Redesigning a minibinder against a Brevibacillus thioredoxin family protein

The target, a thioredoxin family protein from Brevibacillus or possibly one domain of it: MPDEQEKNTLMVFTNDMCGTCKHVITELDHVKRHYTDLRIIVVSSPIYYEEGLQVPDGVHLIRSDELMNTYLIHSVPTAMLIDREGIILATQSVSSYENIMDMIGLSAEKVS

The starting design, a minibinder of 66 residues: NYSAANLIFLIIVYLEQNDDKNVKKALEEYLKIEGLDFKSFEEFKDYFKKFGLSDEQIKRLWDLIQ

Modelled complex:
């Protein structure tokens, strides 16, 4: 049974032509294993055709340019930490597992 | 406007979790703060498809607010 009211969300904005994005996506299962109560969503701009974009098990995929525009995302990859009420706790350009973990760690006092 | 973005985010998350109660709450609030009043499903669909929702998901949203 999912516990939607107890989870923060990590949103990772990407596109299909971004090599750094693909690297970051492959590391999201490590993030999920460390933060087991974290929902992880990859948002991919469908500007370029790429069928079969894969995300790790337990990571959600949304394809939308408009969602990026709504969050004012103009570069990728960008990670965003969002609380259970939808309030943005942090937004940061990322290139690695380490960048993501640093962002989440700096926000830990608010989320715990 | 982050309030609107947050609500679109919640709609998307709750749709993927099949949580219609929370989808309806977030959608109603979104329409209220954006001042949106759709006269037809076609207008509603044209608006929401830009957020990456399928036709089926958009129909679910529409049905929830009827």

The site on the target spans three kinds of structure. Its helical part holds Glu66, Leu67, Thr70 and Tyr71. Strands supply Thr9, Met11, Arg39, Ile41, His60, Ile62, Arg63, Ser64 and Ile82, and loops add Lys7 and the stretch from Asp83 to Ile87.

All structures and effects here come from computation, and none has been measured in an experiment. Each round makes one or more substitutions in the incumbent, the best binder so far, and is judged against it. The first incumbent is the starting design, which the model cannot place reliably on the target.

Round 1. What happens with A5P, F9L and Q17D in the binder's first helix, together with S54T in a loop? Result: The set is predicted to be harmless but no help, and the incumbent stays. Neither version settles into a dependable position, so there are no contacts to compare. A neutral total also says little about each substitution, since their effects could cancel.

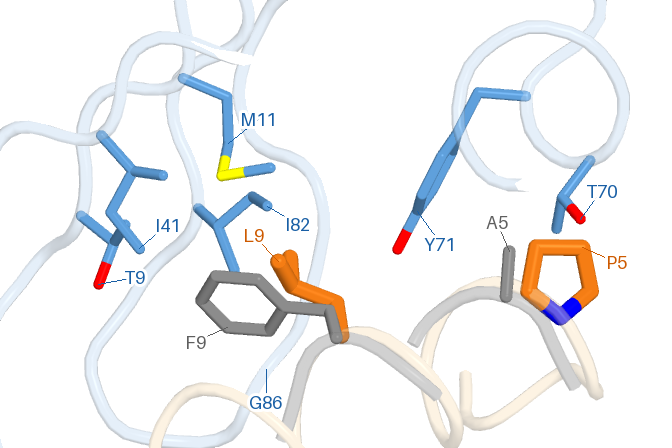
F9L and A5P near target residues including Thr9, Met11, Thr70 and Tyr71, with old side chains in gray, new ones in orange and the target's residues in blue. Here and below, any dashes link polar atoms that lie close in one sampled model; the text counts only contacts that most of the models share.

Round 2. How does F51P, in the binder's third helix, fare? Result: Computed binding goes down, and the substitution is dropped. With both designs uncertainly placed, no lost contact can be identified. Proline removes an aromatic ring and lacks the backbone NH that helical hydrogen bonding uses, and either could be the cost.

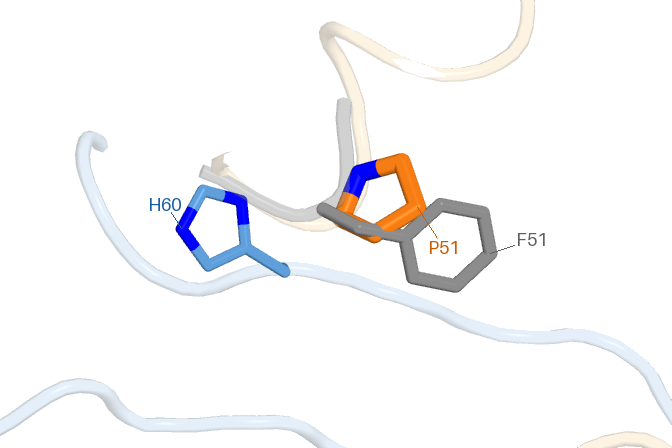
F51P near the target's His60, with the old binder laid onto the new pose.

Round 3. What does Q17Y do in the first helix? Result: The variant is expected to be a weaker binder and is set aside. A flexible amide gives way to a bulky aromatic ring, but the binder still has no reliable placement, so contacts cannot explain the loss.

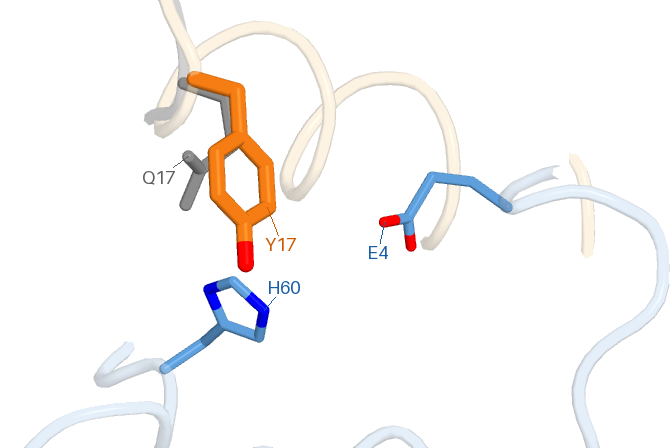
Q17Y near the target's Glu4 and His60, with the old binder laid onto the new pose.

Round 4. What follows from N22K, in the second helix? Result: It brings a large predicted gain and becomes the incumbent. The binder now takes a defined position on the target, yet its Lys22 makes no lasting contact there, so the effect appears indirect. Lysine suits a helix better than asparagine does, and its positive charge may complement an acidic target from a distance. Both explanations are inferences.

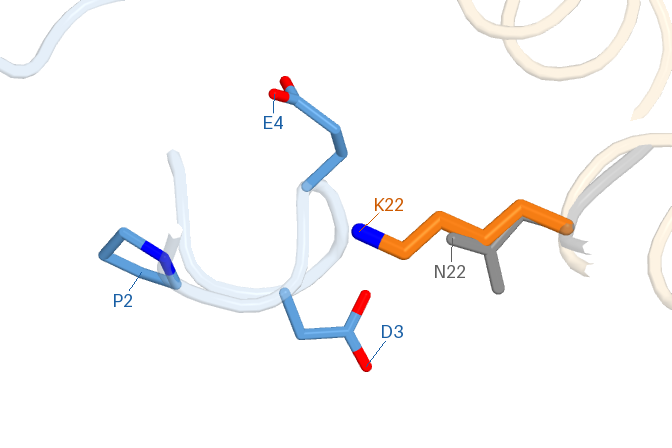
N22K and the target's Pro2, Asp3 and Glu4, with the old binder laid onto the new pose.

Round 5. What comes of combining Y2M, Y14R, K50H and F51W? Result: The combination is predicted to be very damaging and is discarded. In the incumbent, the binder's Tyr2 rests against the target's Tyr71 and Ile88, while Tyr14 only grazes the target's Glu4. The binder's Lys50 makes a backbone hydrogen bond to the target's Ser64 and a salt bridge with Glu66, against which both it and Phe51 lie. The variant has no trustworthy placement. Several contact points change at once, so none can be singled out for blame.

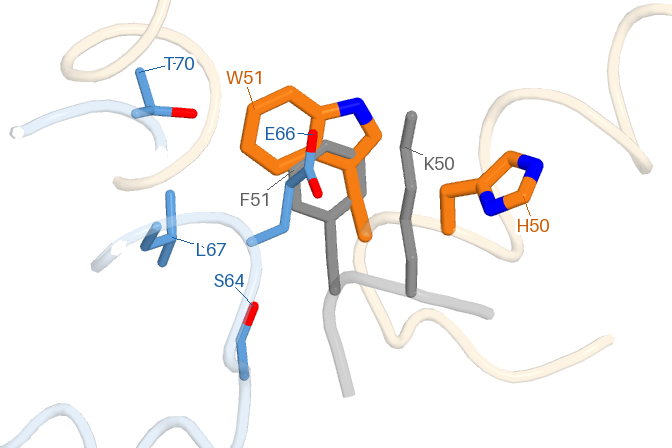
F51W and K50H beside the target's Ser64, Glu66, Leu67 and Thr70.

Round 6. What is the effect of E16S, in the first helix? Result: Computed binding falls sharply, and the incumbent stands. The binder's Glu16 forms a hydrogen bond with His60 on a target strand, and with serine in its place the whole binding arrangement becomes uncertain. Serine can form hydrogen bonds too, but it may be too short to reach this part of the target, and it is also a poorer helix former.

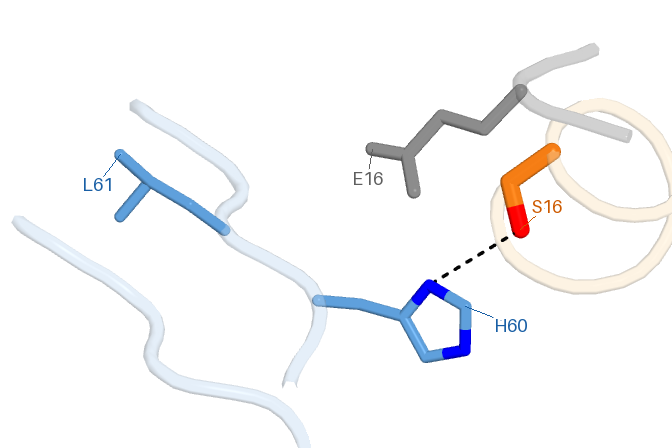
E16S beside the target's His60 and Leu61.

Round 7. How does the binder respond to N18G in a loop plus K50L in the third helix? Result: The pair is predicted to be helpful, and both substitutions are carried forward. The binder's Leu50 gives up the salt bridge with the target's Glu66 but still lies against that residue and keeps the backbone hydrogen bond to Ser64. Next to it, Phe51 gains contact with the target's Leu67. The charge pair thus looks dispensable, as exposed ones often are. Binder position 18 has no persistent contact before or after, but glycine could ease the loop's turn, so the credit cannot be divided.

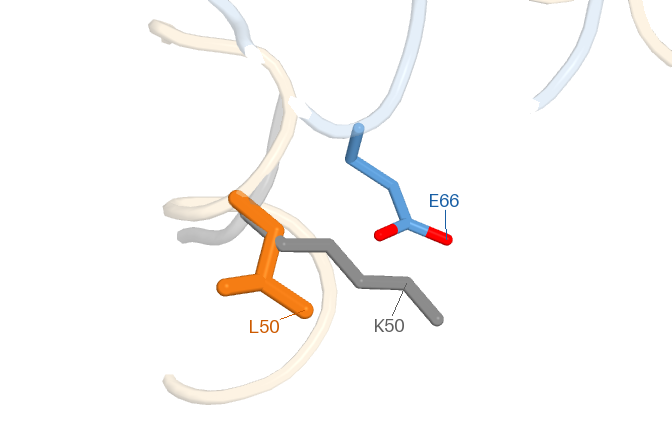
K50L beside the target's Glu66.

Round 8. What about L50I, which exchanges leucine for its isomer? Result: There is a large predicted loss, so leucine stays. The binder's Leu50 touches the target's Glu66 and makes the backbone hydrogen bond to Ser64, whereas the isoleucine variant cannot be positioned with confidence. The two side chains match in size and greasiness, which points to shape. Isoleucine branches at the beta carbon, right beside the backbone, as lysine and leucine do not, and it may crowd this close approach to the target.

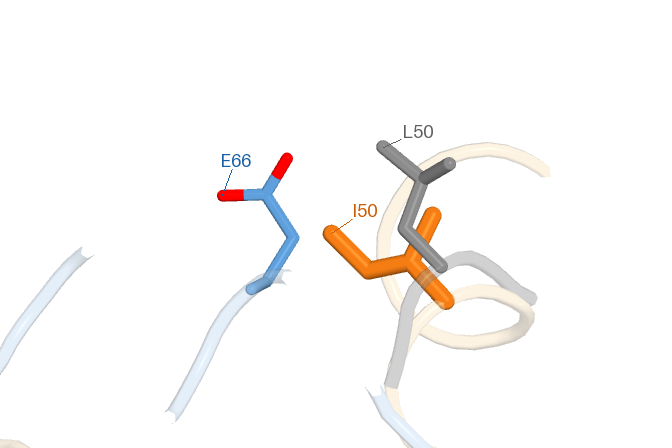
L50I beside the target's Glu66.

Round 9. What do A5P, E16I, Q17D and F51Y do together? Result: This design is expected to be a stronger binder and takes over as the incumbent. The binder's Ile16 trades a hydrogen bond to the target's His60 for packing against His60 and Ile41. Asp17 forms a salt bridge with the target's Arg39, where glutamine had no stable partner. Pro5 retains alanine's contacts with the target's Thr70 and Tyr71, including a backbone hydrogen bond to the latter, and Tyr51 retains those with Glu66 and Leu67.

The binder also shifts. Its Phe9, Leu10 and Ile12 pick up the target's Gly86, Glu85 and Leu67, respectively, while its Asn6 loses hydrogen bonds to Tyr71 and its Ile8 loses its packing with Leu67. The new contacts at positions 16 and 17 are plausible contributors, though no substitution is isolated. A5P and Q17D were also in the neutral set of round 1, so their value may depend on the rest of the design.

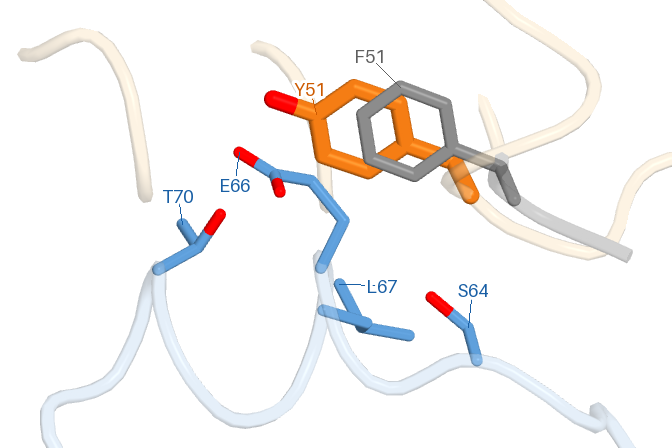
F51Y beside the target's Ser64, Glu66, Leu67 and Thr70.

Round 10. Where does Y51Q, in the third helix, lead? Result: It is predicted to be very harmful and is not kept. The binder's Gln51 stays against the target's Glu66 and adds a backbone hydrogen bond to Ser64, but it loses Leu67, and the neighboring Leu50 loses Glu66. A broad aromatic ring probably covers the nonpolar Leu67 in a way that a slim, polar glutamine cannot, and the extra hydrogen bond does not compensate.

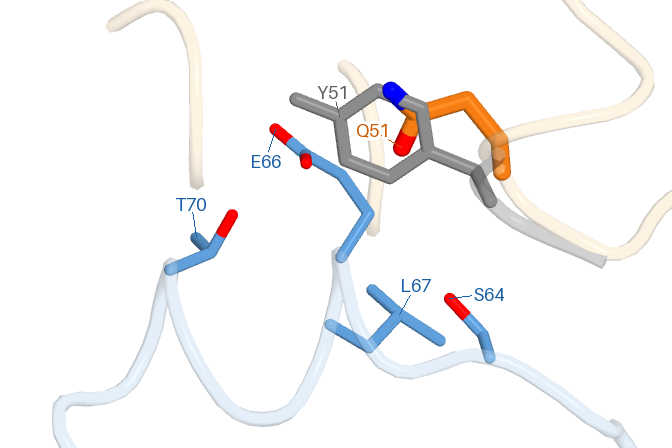
Y51Q beside the target's Ser64, Glu66, Leu67 and Thr70.

Round 11. How do P5E, D17R, K22F and L50F fare as a group? Result: Computed binding drops steeply, and all four are rejected. The model no longer finds a convincing way to dock the binder, and there are several suspects. Arg17 puts a positive charge where aspartate paired with the target's Arg39. Glu5 brings a charge to the contact with the target's Thr70 and Tyr71, Phe50 adds bulk near Ser64 and Glu66, and Phe22 replaces the lysine from round 4. This round cannot tell them apart.

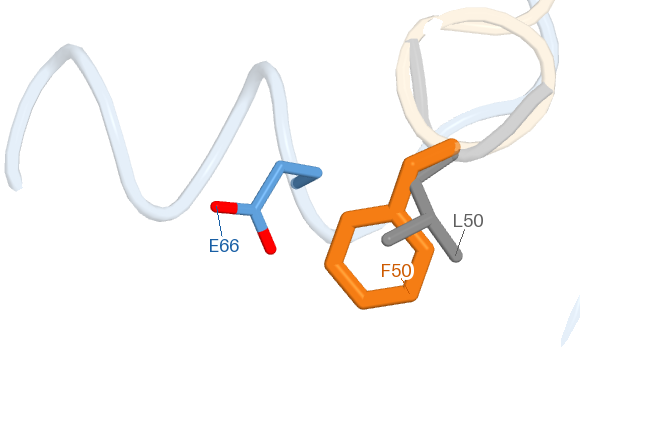
L50F beside the target's Glu66, with the variant laid onto the earlier design's pose.

Round 12. What does K22R change in the second helix? Result: It is predicted to be tolerated, with no real gain, so lysine remains. Neither side chain holds a consistent contact with the target. Both are long, positively charged and comfortable in a helix, which fits the indirect role suggested for this position.

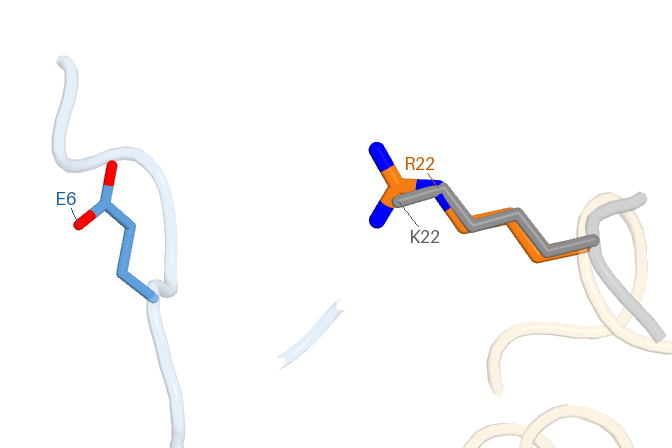
K22R and the target's Glu6.

Round 13. What happens when V13I adds one carbon to a side chain in the first helix? Result: Computed binding is essentially unchanged, and the incumbent keeps valine. Both residues lean on the target's Arg39, whose long side chain offers some nonpolar surface. There seems to be room for the extra carbon, but it finds no new partner.

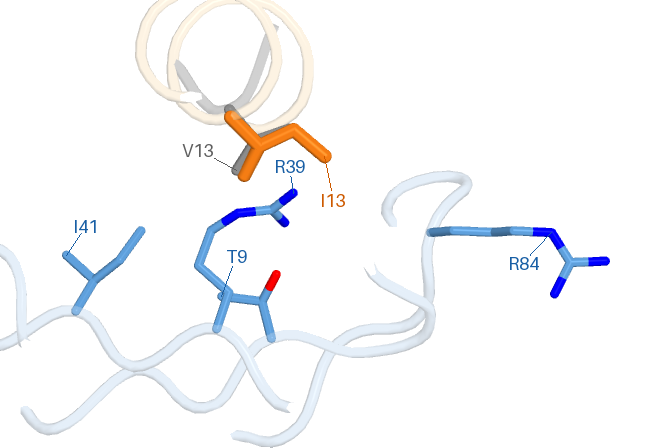
V13I among the target's Thr9, Arg39, Ile41 and Arg84.

Round 14. What is the outcome of I8M in the first helix with G52F in the loop after the third? Result: The variant is expected to be a much weaker binder and is abandoned. The binder's Ile8 only brushes the target's Leu67, Thr70 and Tyr71, and Gly52 skims Ile62, Arg63 and Ser64. After the change, the binder's position is no longer well defined. Light contact need not mean spare room: a phenyl ring may not fit where glycine passes close to the target, or the loop may need glycine's flexibility. Methionine could also be responsible.

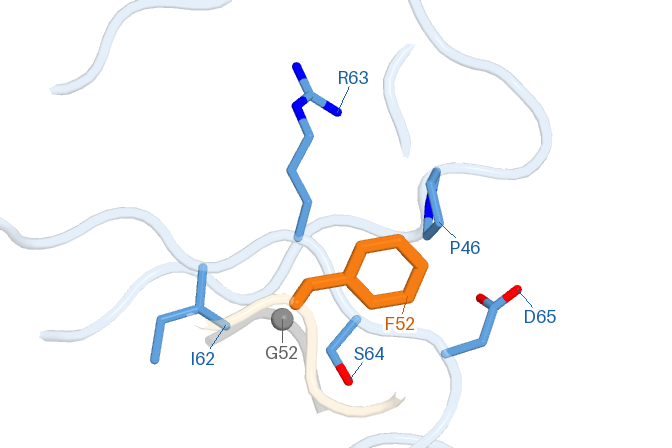
G52F beside target residues including Ile62, Arg63 and Ser64.

Round 15. How does N6Q, near the start of the first helix, turn out? Result: It is predicted to be advantageous, and the variant becomes the incumbent. The binder's Asn6 makes hydrogen bonds to the backbone of the target's Glu85 and Gly86. Gln6 keeps only the bond to Glu85, while still resting on Gly86. The contacts alone therefore do not explain the gain. The longer amide may reach the loop with less strain, and glutamine is generally the better helix former.

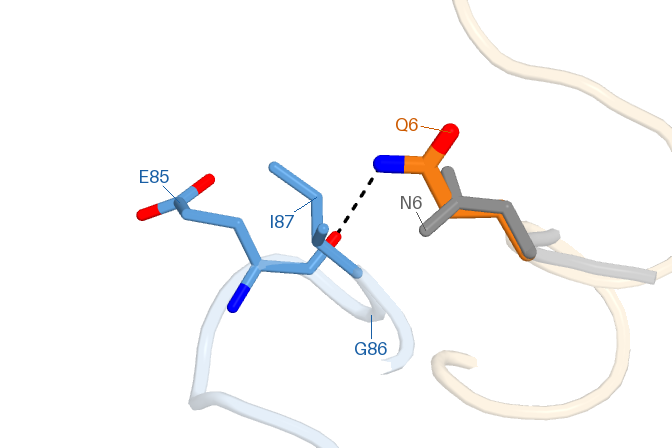
N6Q beside the target's Glu85, Gly86 and Ile87.

Round 16. What does F9L, seen in round 1, do on its own in the present incumbent? Result: It gives a predicted loss, and phenylalanine is retained. The binder's Phe9 nestles among the target's Thr9, Met11, Ile82 and Gly86, and leucine reaches all but Thr9. The binder's Leu10 also loses the target's Glu85 and its Ile12 loses Ile62, although Pro5 gains packing with Tyr71. The larger ring probably fills this mostly nonpolar patch better and steadies the helix on it. In round 1, other substitutions or the lack of a settled interface may have hidden that cost.

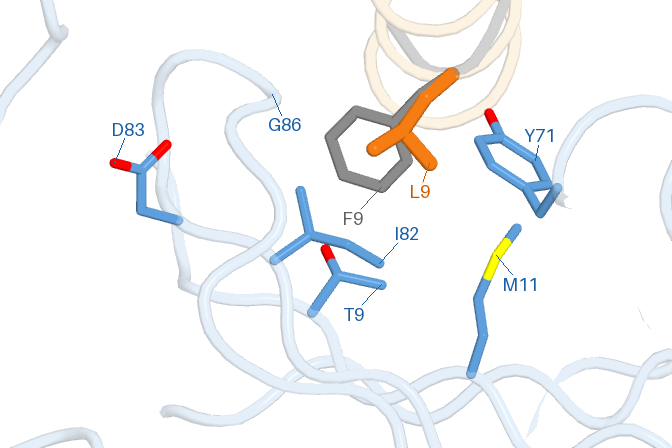
F9L among target residues including Thr9, Met11, Ile82 and Gly86.

Round 17. What results from K49S and Y51F, both in the third helix? Result: The pair is predicted to make little difference and is not adopted. Binder position 49 has no enduring target contact with either residue, and Phe51 meets the target's Glu66 and Leu67 just as tyrosine does. Unless the two effects cancel, this suggests that the ring matters more than its hydroxyl, in agreement with round 10.

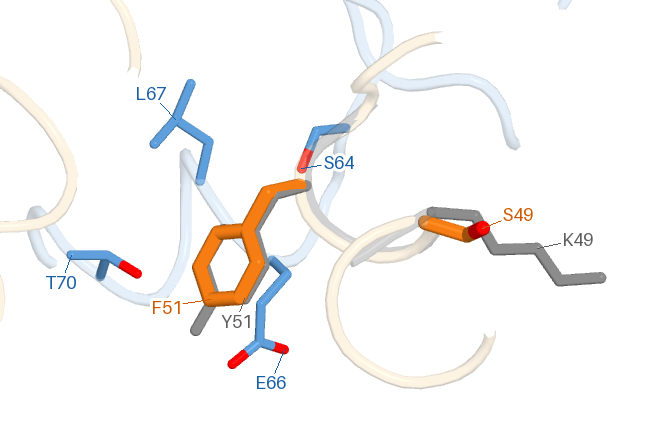
Y51F and K49S with the target's Ser64, Glu66, Leu67 and Thr70.

Round 18. What does the charge reversal E28K do in the second helix? Result: Computed binding stays about level, and the incumbent is unchanged. The binder's residue 28 does not engage the target in either form. Adding positive charge to this helix is thus no general recipe, and the effect at position 22 seems particular to that spot.

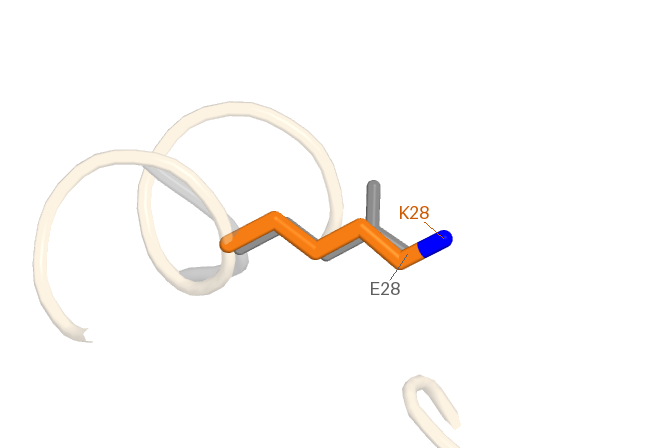
E28K, with no target residue close enough to be drawn.

The best design overall comes from round 15 and carries A5P, N6Q, E16I, Q17D, N18G, N22K, K50L and F51Y. It is predicted to bind far better than the starting design, and its interface is modelled with confidence.

Its sequence: NYSAPQLIFLIIVYLIDGDDKKVKKALEEYLKIEGLDFKSFEEFKDYFKLYGLSDEQIKRLWDLIQ

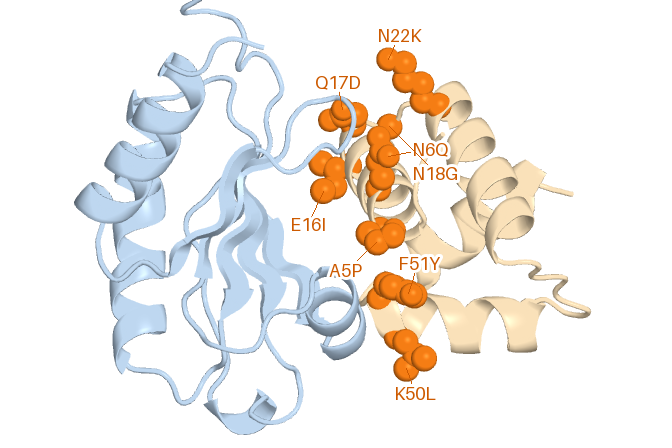
The whole final complex, with the target in pale blue, the binder in pale orange and the side chains that differ from the start as orange spheres.

What does this target want from a binder? The predictions favor a first helix with a nonpolar face and polar contacts toward its ends. On that face, binder position 9 does better with phenylalanine than leucine against the target's Thr9, Met11, Ile82 and Gly86. The binder's Leu10 meets the target's Glu85, its Ile12 covers Ile62 and Leu67, and either valine or isoleucine at position 13 rests on Arg39. At one end, the binder's Pro5 sits by the target's Thr70 and Tyr71, and glutamine is preferred to asparagine at position 6 for the backbone of Glu85. At the other, the binder's Ile16 lies against the target's Arg39, Ile41 and His60 while Asp17 pairs with Arg39, although those two were adopted only as part of a group.

On the third helix, the predictions favor a side chain without beta branching, such as leucine, at position 50 by the target's Ser64 and Glu66, and tyrosine or phenylalanine at position 51 over Glu66 and Leu67. Outside the direct contacts, they favor lysine or arginine at binder position 22. They argue against serine at 16, isoleucine at 50, glutamine or proline at 51 and, in the starting design, tyrosine at 17. Arginine at 17 and a bulky residue at 52 also call for caution, though each was tried only alongside other substitutions.